The target is a lipid/polyisoprenoid-binding YceI-like domain-containing protein from Adhaeribacter.

Target sequence: MNRTVFVFFIGVFLAFSGCKQIDKLLTFNINRSQTITVPKEAVIPNLGVLGPPVVISADTKEEFRRQNTAAELVKDVVVTKIVMNVESPANEDFGFLKEVELLLAADNLPEVSIAYLKNIPADAGKTLELTSNNVKLDKYIKAPSITLRTRGTADEVVLNDVTVKVDITFRVTADPL

Starting binder sequence: SKRLEALKTQYADLDEMEKSQQKAIDELLEEGGDEDDEEYVRLNNSIQEDKAFKIKTQQAIDLLEAAEKASQ

A model of the two together, with the target as the first chain:
């Protein structure tokens, strides 16, 4: 009994290991960029600043198809990289912010905080790399249109409207067709 | 003023965001979810953040309106 059961159990265990290696998930990136202009009038020290919404992604069906998958086969979507750059004015940097968040929204979905950075130093340069909240974004990336907002707290006034370019990398994990 | 208009727009946008998040919570609960769901916790935290930003935005509106009235 013990020897026969032991041999059978080992055989079953090896079969499970083989099946796991046969299944291959697709992993690919969707990169999106957009600019947001925050009016100087909205930047008041120690106040919450909400940037205007901008469309950052539209119609991802063709990208899924090119990757040999489809929206219904998507298992996971998270943001893996977020970079903000001041594009204008030339003499502005991120030193005017104490903290910043990025919010995503889509039709019939609530706005969600996808990335943040706190304790931004006064000597910050023109580039920030934000920390991902690792929120599951499957529903958002599949939407026909996705909007992006910045939200933050300022510690200085700005003399001109500030234009920021936001670069976002979404990592998609999906079953193949 | 341009600043006052910008602040009032920000307040209105935050209010709409909060309502959308509350609607999502109401739908979650109607479908049998509860306050322990990860989605509920995330939505509720977002609502509290929106409320906090609305309070600060309203305080700035009140200060600016008072300053503009005093300068008439």
């Amino acid at each position: 009994m013990n020897r026969t059961v032991f041999v059978f159990f080992i055989g079953v265990f090896l079969a499970f290991s083989g099946c796991k290696q046969i299944d291959k998930l697709l992993t690919f990136n969707i990169n999106r960029s957009q600019t947001i202009t925050v009016p100087k009038e909205a930047v008041i020290p120690n106040l919450g600043v909400l940037g205007p919404p901008v469309v950052i992604s539209a119609d991802t069906k063709e990208e899924f198809r090119r990757q040999n998958t489809a929206a219904e086969l998507v298992k996971d979507v998270v943001v893996t990289k977020i970079v903000m750059n001041v594009e204008s004015p030339a003499n502005e940097d991120f030193g005017f912010l104490k903290e910043v968040e990025l919010l995503l929204a889509a039709d019939n979905l609530p706005e969600v905080s996808i990335a943040y950075l706190k304790n931004i130093p006064a000597d910050a340069g023109k580039t920030l790399e934000l920390t991902s909240n690792n929120v599951k974004l499957d529903k958002y990336i599949k939407a026909p249109s996705i909007t992006l907002r910045t939200r933050g707290t300022a510690d200085e006034v700005v003399l001109n409207d500030v234009t920021v370019k936001v670069d976002i990398t979404f990592r998609v994990t999906a079953d193949p067709l | 003023s341009k600043r006052l208009e910008a602040l009032k727009t920000q307040y209105a946008d935050l209010d709409e965001m909060e309502k959308s998040q509350q609607k999502a919570i109401d739908e979650l609960l109607e479908e049998g979810g509860d306050e322990d769901d990860e989605e509920y916790v995330r939505l509720n935290n977002s609502i509290q953040e929106d409320k906090a930003f609305k309070i600060k935005t309203q305080q700035a509106i009140d200060l600016l309106e008072a300053a503009e009235k005093a300068s008439q």

Every structure here, and every gain, loss or lack of change in binding, is computed rather than measured.

What happens when the binder takes two swaps, Ala6Asn in helix 1 and Glu49Tyr in helix 2?

Result: Predicted binding is improved, and this design becomes the parent sequence, on which further swaps are made. Ala6 rests against target Glu41 and Ala42, which Asn6 only grazes. Glu49 forms a salt bridge with target Arg151 but also lies near the negative target Glu101, while Tyr49 makes no lasting contact in this model. Relief of that repulsion may outweigh the lost bridge, though neither swap is tested alone.

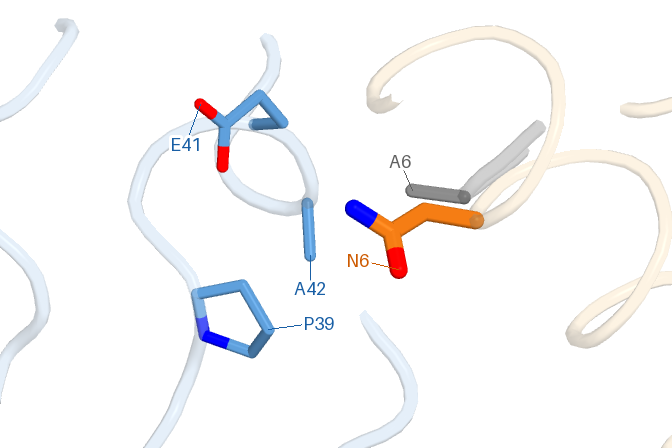
Ala6Asn beside target Pro39, Glu41 and Ala42, with the old side chain gray, the new one orange and target residues blue. These views use one predicted model apiece and draw its polar contacts as dashes; a bond that most other predictions lack is treated as absent in the text.

What does a larger side chain do in helix 1, with Ala24Tyr?

Result: Predicted binding is essentially unchanged, so the parent sequence stays. Tyr24 keeps alanine's contact with target Pro110 and adds a hydrogen bond to target Lys139. A bond to a flexible lysine may be worth little when water can serve both partners.

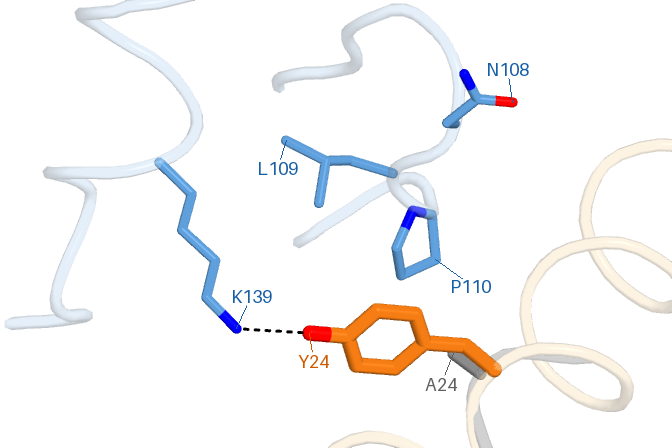
Ala24Tyr with target Asn108, Leu109, Pro110 and Lys139.

How does helix 1 respond to the aromatic swap Leu7Phe?

Result: The design is predicted to bind worse, and Leu7 is retained. Leucine lies against target Ile44, while phenylalanine reaches both Ile44 and Leu47. The contacts do not explain the decline, but they show that touching more of the target need not help.

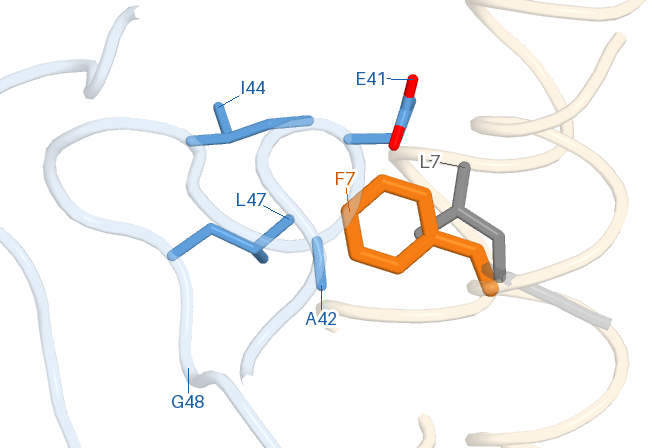
Leu7Phe near target Ile44, Leu47 and Gly48.

What if Ala24Gly removes the side chain at binder position 24?

Result: Predicted binding stays about level, and the swap is not adopted here. Glycine gives up the contact with target Pro110. Since neither enlarging nor removing this side chain matters much, it probably contributes little.

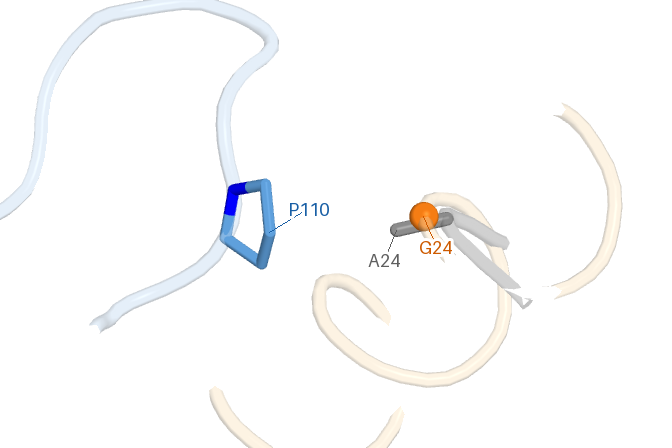
Ala24Gly beside target Pro110.

What follows from Lys2Tyr, at the start of helix 1?

Result: The swap is predicted to diminish binding greatly and is discarded. Both side chains lean on target Glu41, so the contacts alone give no reason. Lysine's positive charge may suit this acidic neighbour even without a salt bridge.

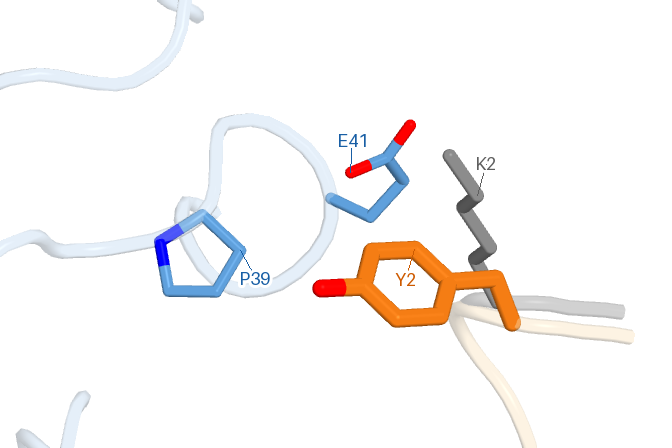
Lys2Tyr with target Pro39 and Glu41.

How does a design fare with Leu14Phe in helix 1 and Phe53Tyr in helix 2?

Result: The modelled interface deteriorates sharply, and neither swap is kept. Phe14 retains leucine's contact with target Leu50 and also meets target Arg151, while position 53 loses Arg151 and keeps only target Gly48. Elsewhere, binder Asp13 gains contact with Leu50, and binder Gln21 comes away from target Pro110. Two enlarged side chains may crowd this region, but their effects cannot be separated.

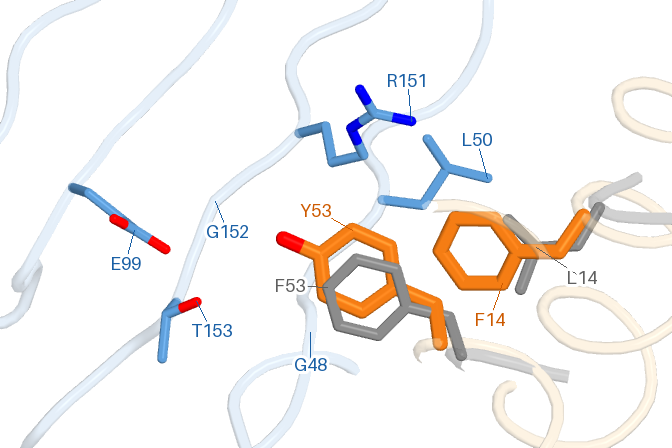
Leu14Phe and Phe53Tyr around target Gly48, Leu50 and Arg151.

What comes of combining Ala24Gly with the helix 2 swaps Phe53Asn and Lys56Gln?

Result: Together they are predicted to boost binding, and all three enter the parent sequence. Phe53 rests on target Gly48 and Arg151, whereas Asn53 stays against Gly48 and hydrogen bonds to its backbone. Gln56, like the lysine, only brushes the target loop around Leu47. Gly24 again loses target Pro110, and binder Gln10 gains contact with target Val49. An amide suits exposed loop backbone, making Asn53 a plausible contributor, but only the roughly neutral Ala24Gly has been tested alone.

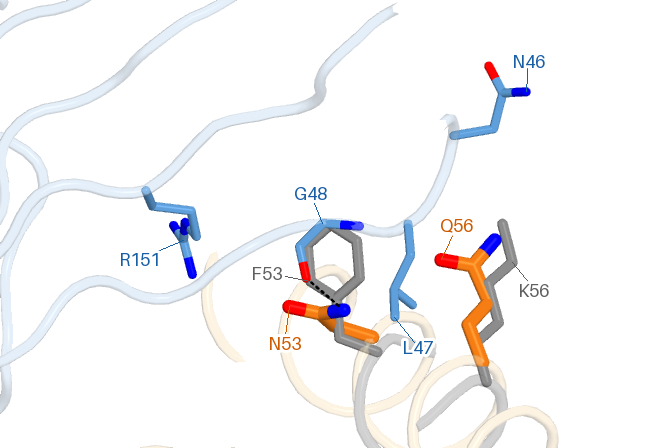
Phe53Asn and Lys56Gln with target Asn46, Leu47, Gly48 and Arg151.

What if two polar residues in helix 2 turn hydrophobic, through Asp50Leu and Asn53Leu?

Result: Predicted binding is greatly reduced, and the parent sequence stands. The binder cannot be placed reliably, so its new contacts are unknown. Leucine can supply neither Asp50's salt bridge to target Arg151 nor an amide for the target Gly48 backbone, and either loss could matter.

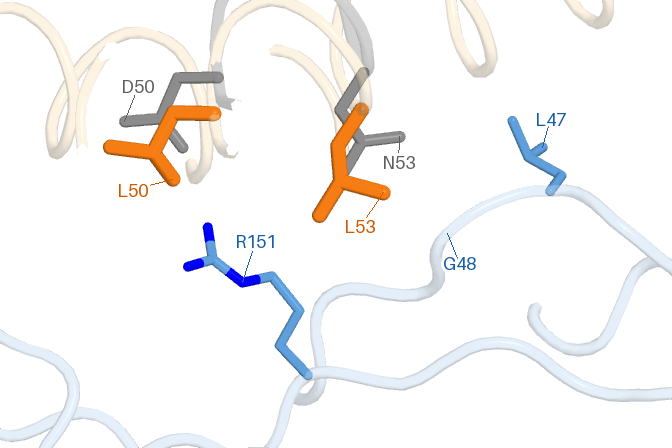
Asp50Leu and Asn53Leu laid onto the parent's pose, near target Leu47, Gly48 and Arg151.

What is the effect of Arg3Asn in helix 1?

Result: This design is predicted to bind far worse and is dropped. Arg3 hydrogen bonds to the backbone of target Glu41 and lies along Glu41 and Ile44. The variant has no dependable placement, but asparagine is probably too short to do both jobs.

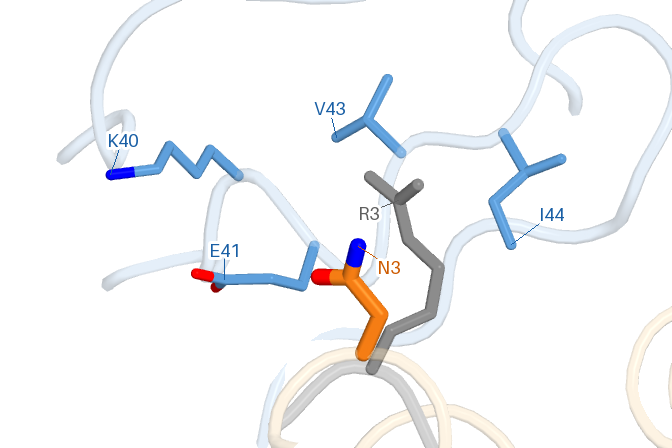
Arg3Asn with target Lys40, Glu41, Val43 and Ile44.

What about exchanging one positive residue for another in helix 2, with Arg42Lys?

Result: Predicted binding falls steeply, so lysine is not adopted. Arg42 rests on target Val112 and Val135, while the variant's position on the target is uncertain. Keeping the charge is evidently not enough, which suggests that shape or hydrogen bonding matters here.

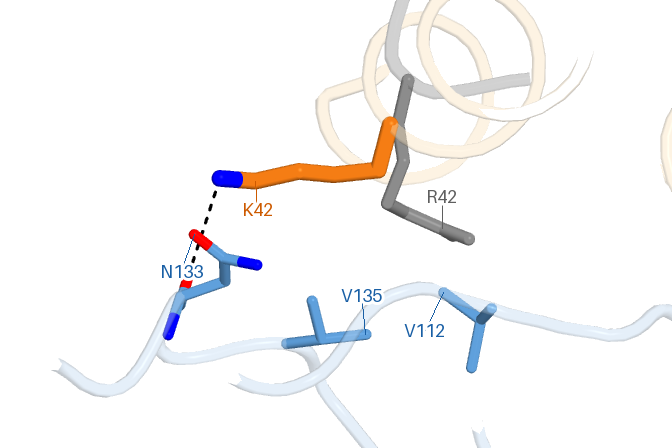
Arg42Lys beside target Val112, Asn133 and Val135.

How does the binder take Asp50Trp in helix 2?

Result: The swap is predicted to diminish binding severely and is set aside. No trustworthy arrangement of the complex emerges. Tryptophan cannot replace the salt bridge to target Arg151, so the lost charge is a likely cause, though bulk may also contribute.

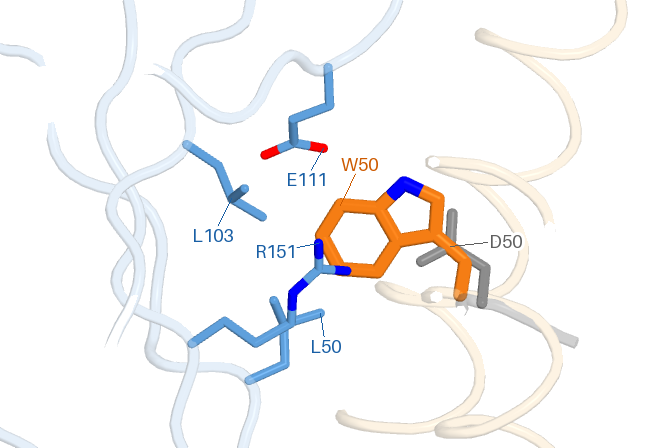
Asp50Trp laid onto the parent's pose, among target Leu50, Leu103, Glu111 and Arg151.

What do Lys2Pro in helix 1 and Gln56Leu and Gln59Phe in helix 2 do together?

Result: The design is predicted to bind much worse, and none of the swaps is carried forward. In the parent, Lys2 contacts target Glu41, Gln56 skims target Asn46 to Gly48, and Gln59 has no regular partner. The variant cannot be positioned with confidence. Losing Lys2 is a reasonable suspect given Lys2Tyr, but the other swaps may share the blame.

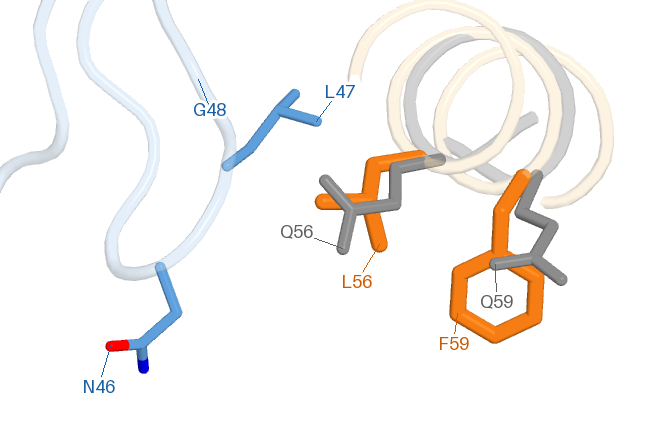
Gln56Leu and Gln59Phe laid onto the parent's pose, with target Asn46, Leu47 and Gly48.

Where do Asn6Asp in helix 1 and Ala60Asn in helix 2 lead?

Result: Predicted binding is sharply reduced, leaving the parent sequence as it is. Asn6 lightly touches target Pro39, Glu41 and Ala42, and Ala60 just reaches target Leu47. The new contacts are unresolved. Asp6 might repel Glu41, although its effect is not isolated.

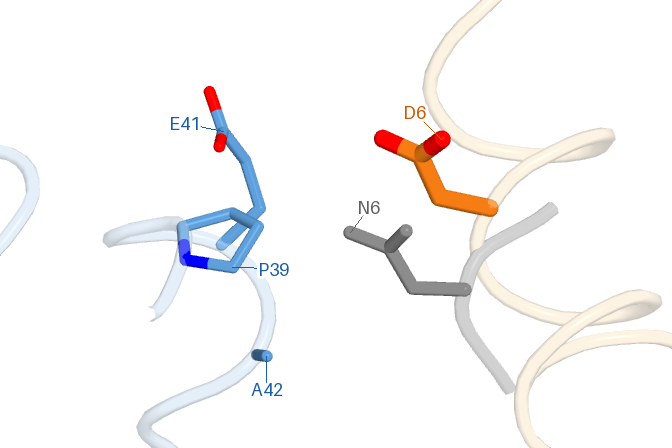
Asn6Asp near target Pro39, Glu41 and Ala42.

What happens when Arg42Asn puts a short, neutral amide in helix 2?

Result: The modelled interface improves, and Asn42 joins the parent sequence. It trades arginine's contacts with target Val112 and Val135 for a hydrogen bond to the backbone of target Ser113. Taken with Arg42Lys, this suggests that a well-placed polar group counts for more here than positive charge. One unfavorable swap does not rule out a position.

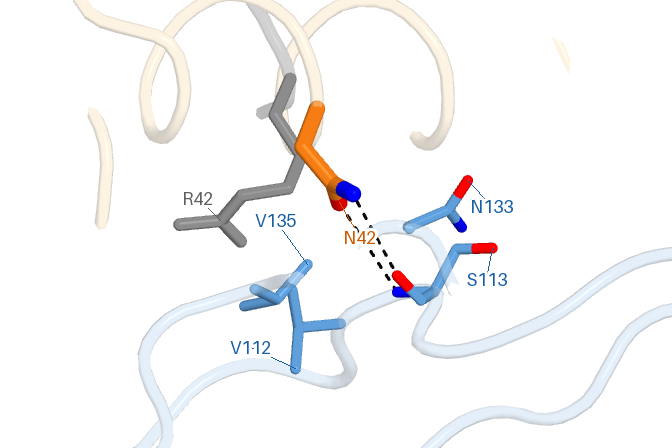
Arg42Asn with target Val112, Ser113, Asn133 and Val135.

And what does a shorter amide do in helix 1, with Gln21Asn?

Result: Predicted binding drops a long way, so Gln21 stays. Glutamine hydrogen bonds to the backbone of target Glu111, while the variant finds no reliable placement. With one less methylene group, asparagine may fall short of that backbone.

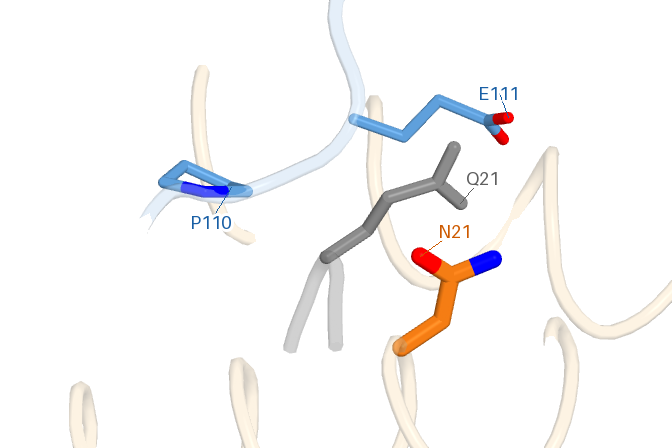
Gln21Asn beside target Pro110 and Glu111.

What does lengthening an acid in helix 2 do, with Asp50Glu?

Result: The design is predicted to bind better and becomes the parent sequence. Glu50 preserves the salt bridge to target Arg151. On helix 1, Met17 gains contacts with target Leu103 and Arg149, and Ser20 gains a hydrogen bond to the target Glu111 backbone. The longer acid may let the binder settle more closely while keeping the charge pair that leucine and tryptophan cannot form.

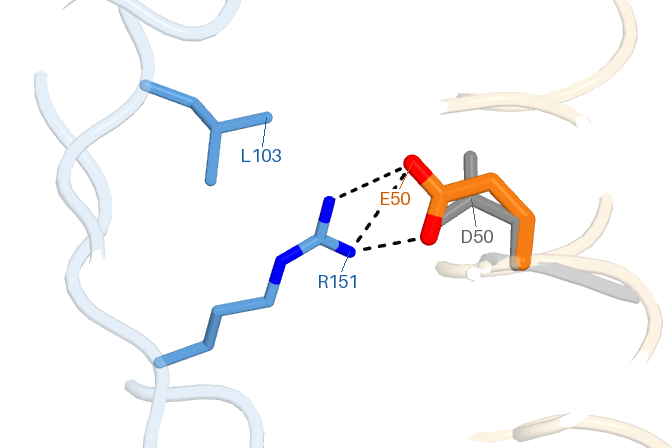
Asp50Glu with target Leu103 and Arg151.

How do Tyr49Arg and Gln56Leu, both in helix 2, affect the complex?

Result: The modelled interface deteriorates markedly, and both swaps are rejected. In this parent, Tyr49 lies against target Arg151. Arg49 forms a salt bridge with target Glu101 but brings its positive charge close to Arg151, mirroring the conflict of the original Glu49. Position 56 still only grazes target Leu47. Binder Ser20 gains a hydrogen bond to the target Leu109 backbone, but Gln10 loses target Val49, and Met17 loses target Leu103 and Arg149. Repulsion could explain the shift, though Leu56 cannot be excluded.

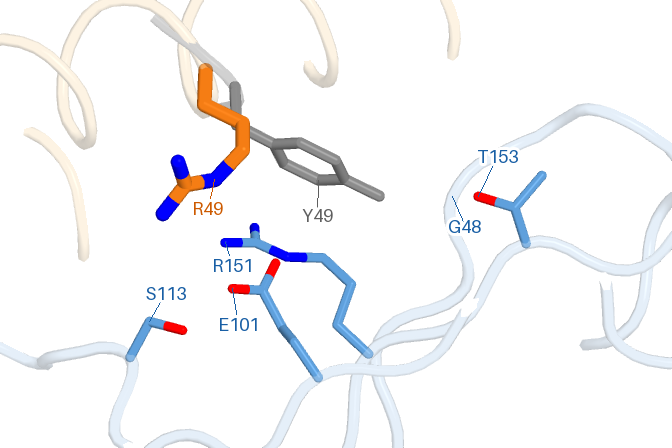
Tyr49Arg among target Glu101, Ser113, Arg151 and Thr153.

What does Ser46Arg bring to helix 2?

Result: It is predicted to diminish binding substantially and is not kept. Ser46 sits at the edge of contact with target Ser113 and Arg151. Where the variant sits is uncertain, but a long positive side chain could crowd this spot and repel Arg151.

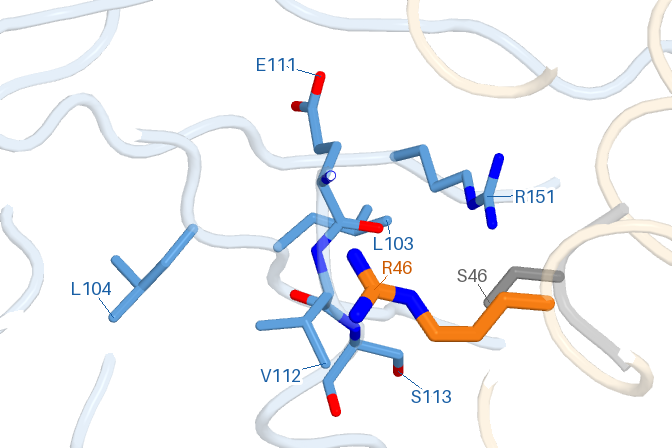
Ser46Arg laid onto the parent's pose, near target Leu103, Glu111, Ser113 and Arg151.

The best design overall carries Ala6Asn, Ala24Gly, Arg42Asn, Glu49Tyr, Asp50Glu, Phe53Asn and Lys56Gln. It is predicted to bind far better than the starting binder, with a confidently modelled interface.

Final binder sequence: SKRLENLKTQYADLDEMEKSQQKGIDELLEEGGDEDDEEYVNLNNSIQYEKANKIQTQQAIDLLEAAEKASQ

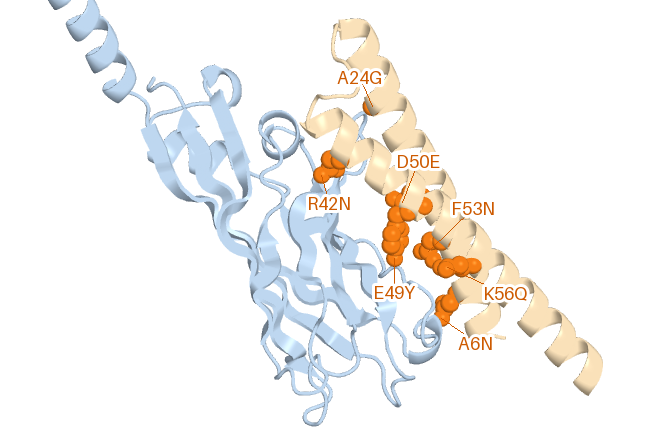
The final complex, with the target pale blue, the binder pale orange and side chains that differ from the start as orange spheres.

For this target, the predictions favor a binder that combines hydrophobic contacts with hydrogen bonds to the target backbone. Binder Leu7 covers target Ile44, Leu14 and Met17 meet target Leu50, and Leu43 rests on target Pro110. Backbone bonds run from binder Arg3 to target Glu41, Gln10 to target Gly48 and Leu50, Ser20 and Gln21 to target Glu111, Asn42 to target Ser113, and Asn53 to target Gly48. Reach appears to matter, with longer side chains preferred at binder positions 3 and 21 and a short amide at 42.

The predictions also favor complementary charges: binder Lys2 beside target Glu41, Asp13 paired with target Arg149, and an acid at position 50, preferably glutamate, paired with target Arg151. Neutral tyrosine seems to suit binder position 49, between the oppositely charged target Glu101 and Arg151. The models disfavor phenylalanine at binder position 7, lysine at 42, hydrophobic residues at 50 and added positive charge near target Arg151. Combined swaps argue more tentatively against extra bulk at binder positions 14 and 53 and an acid at 6.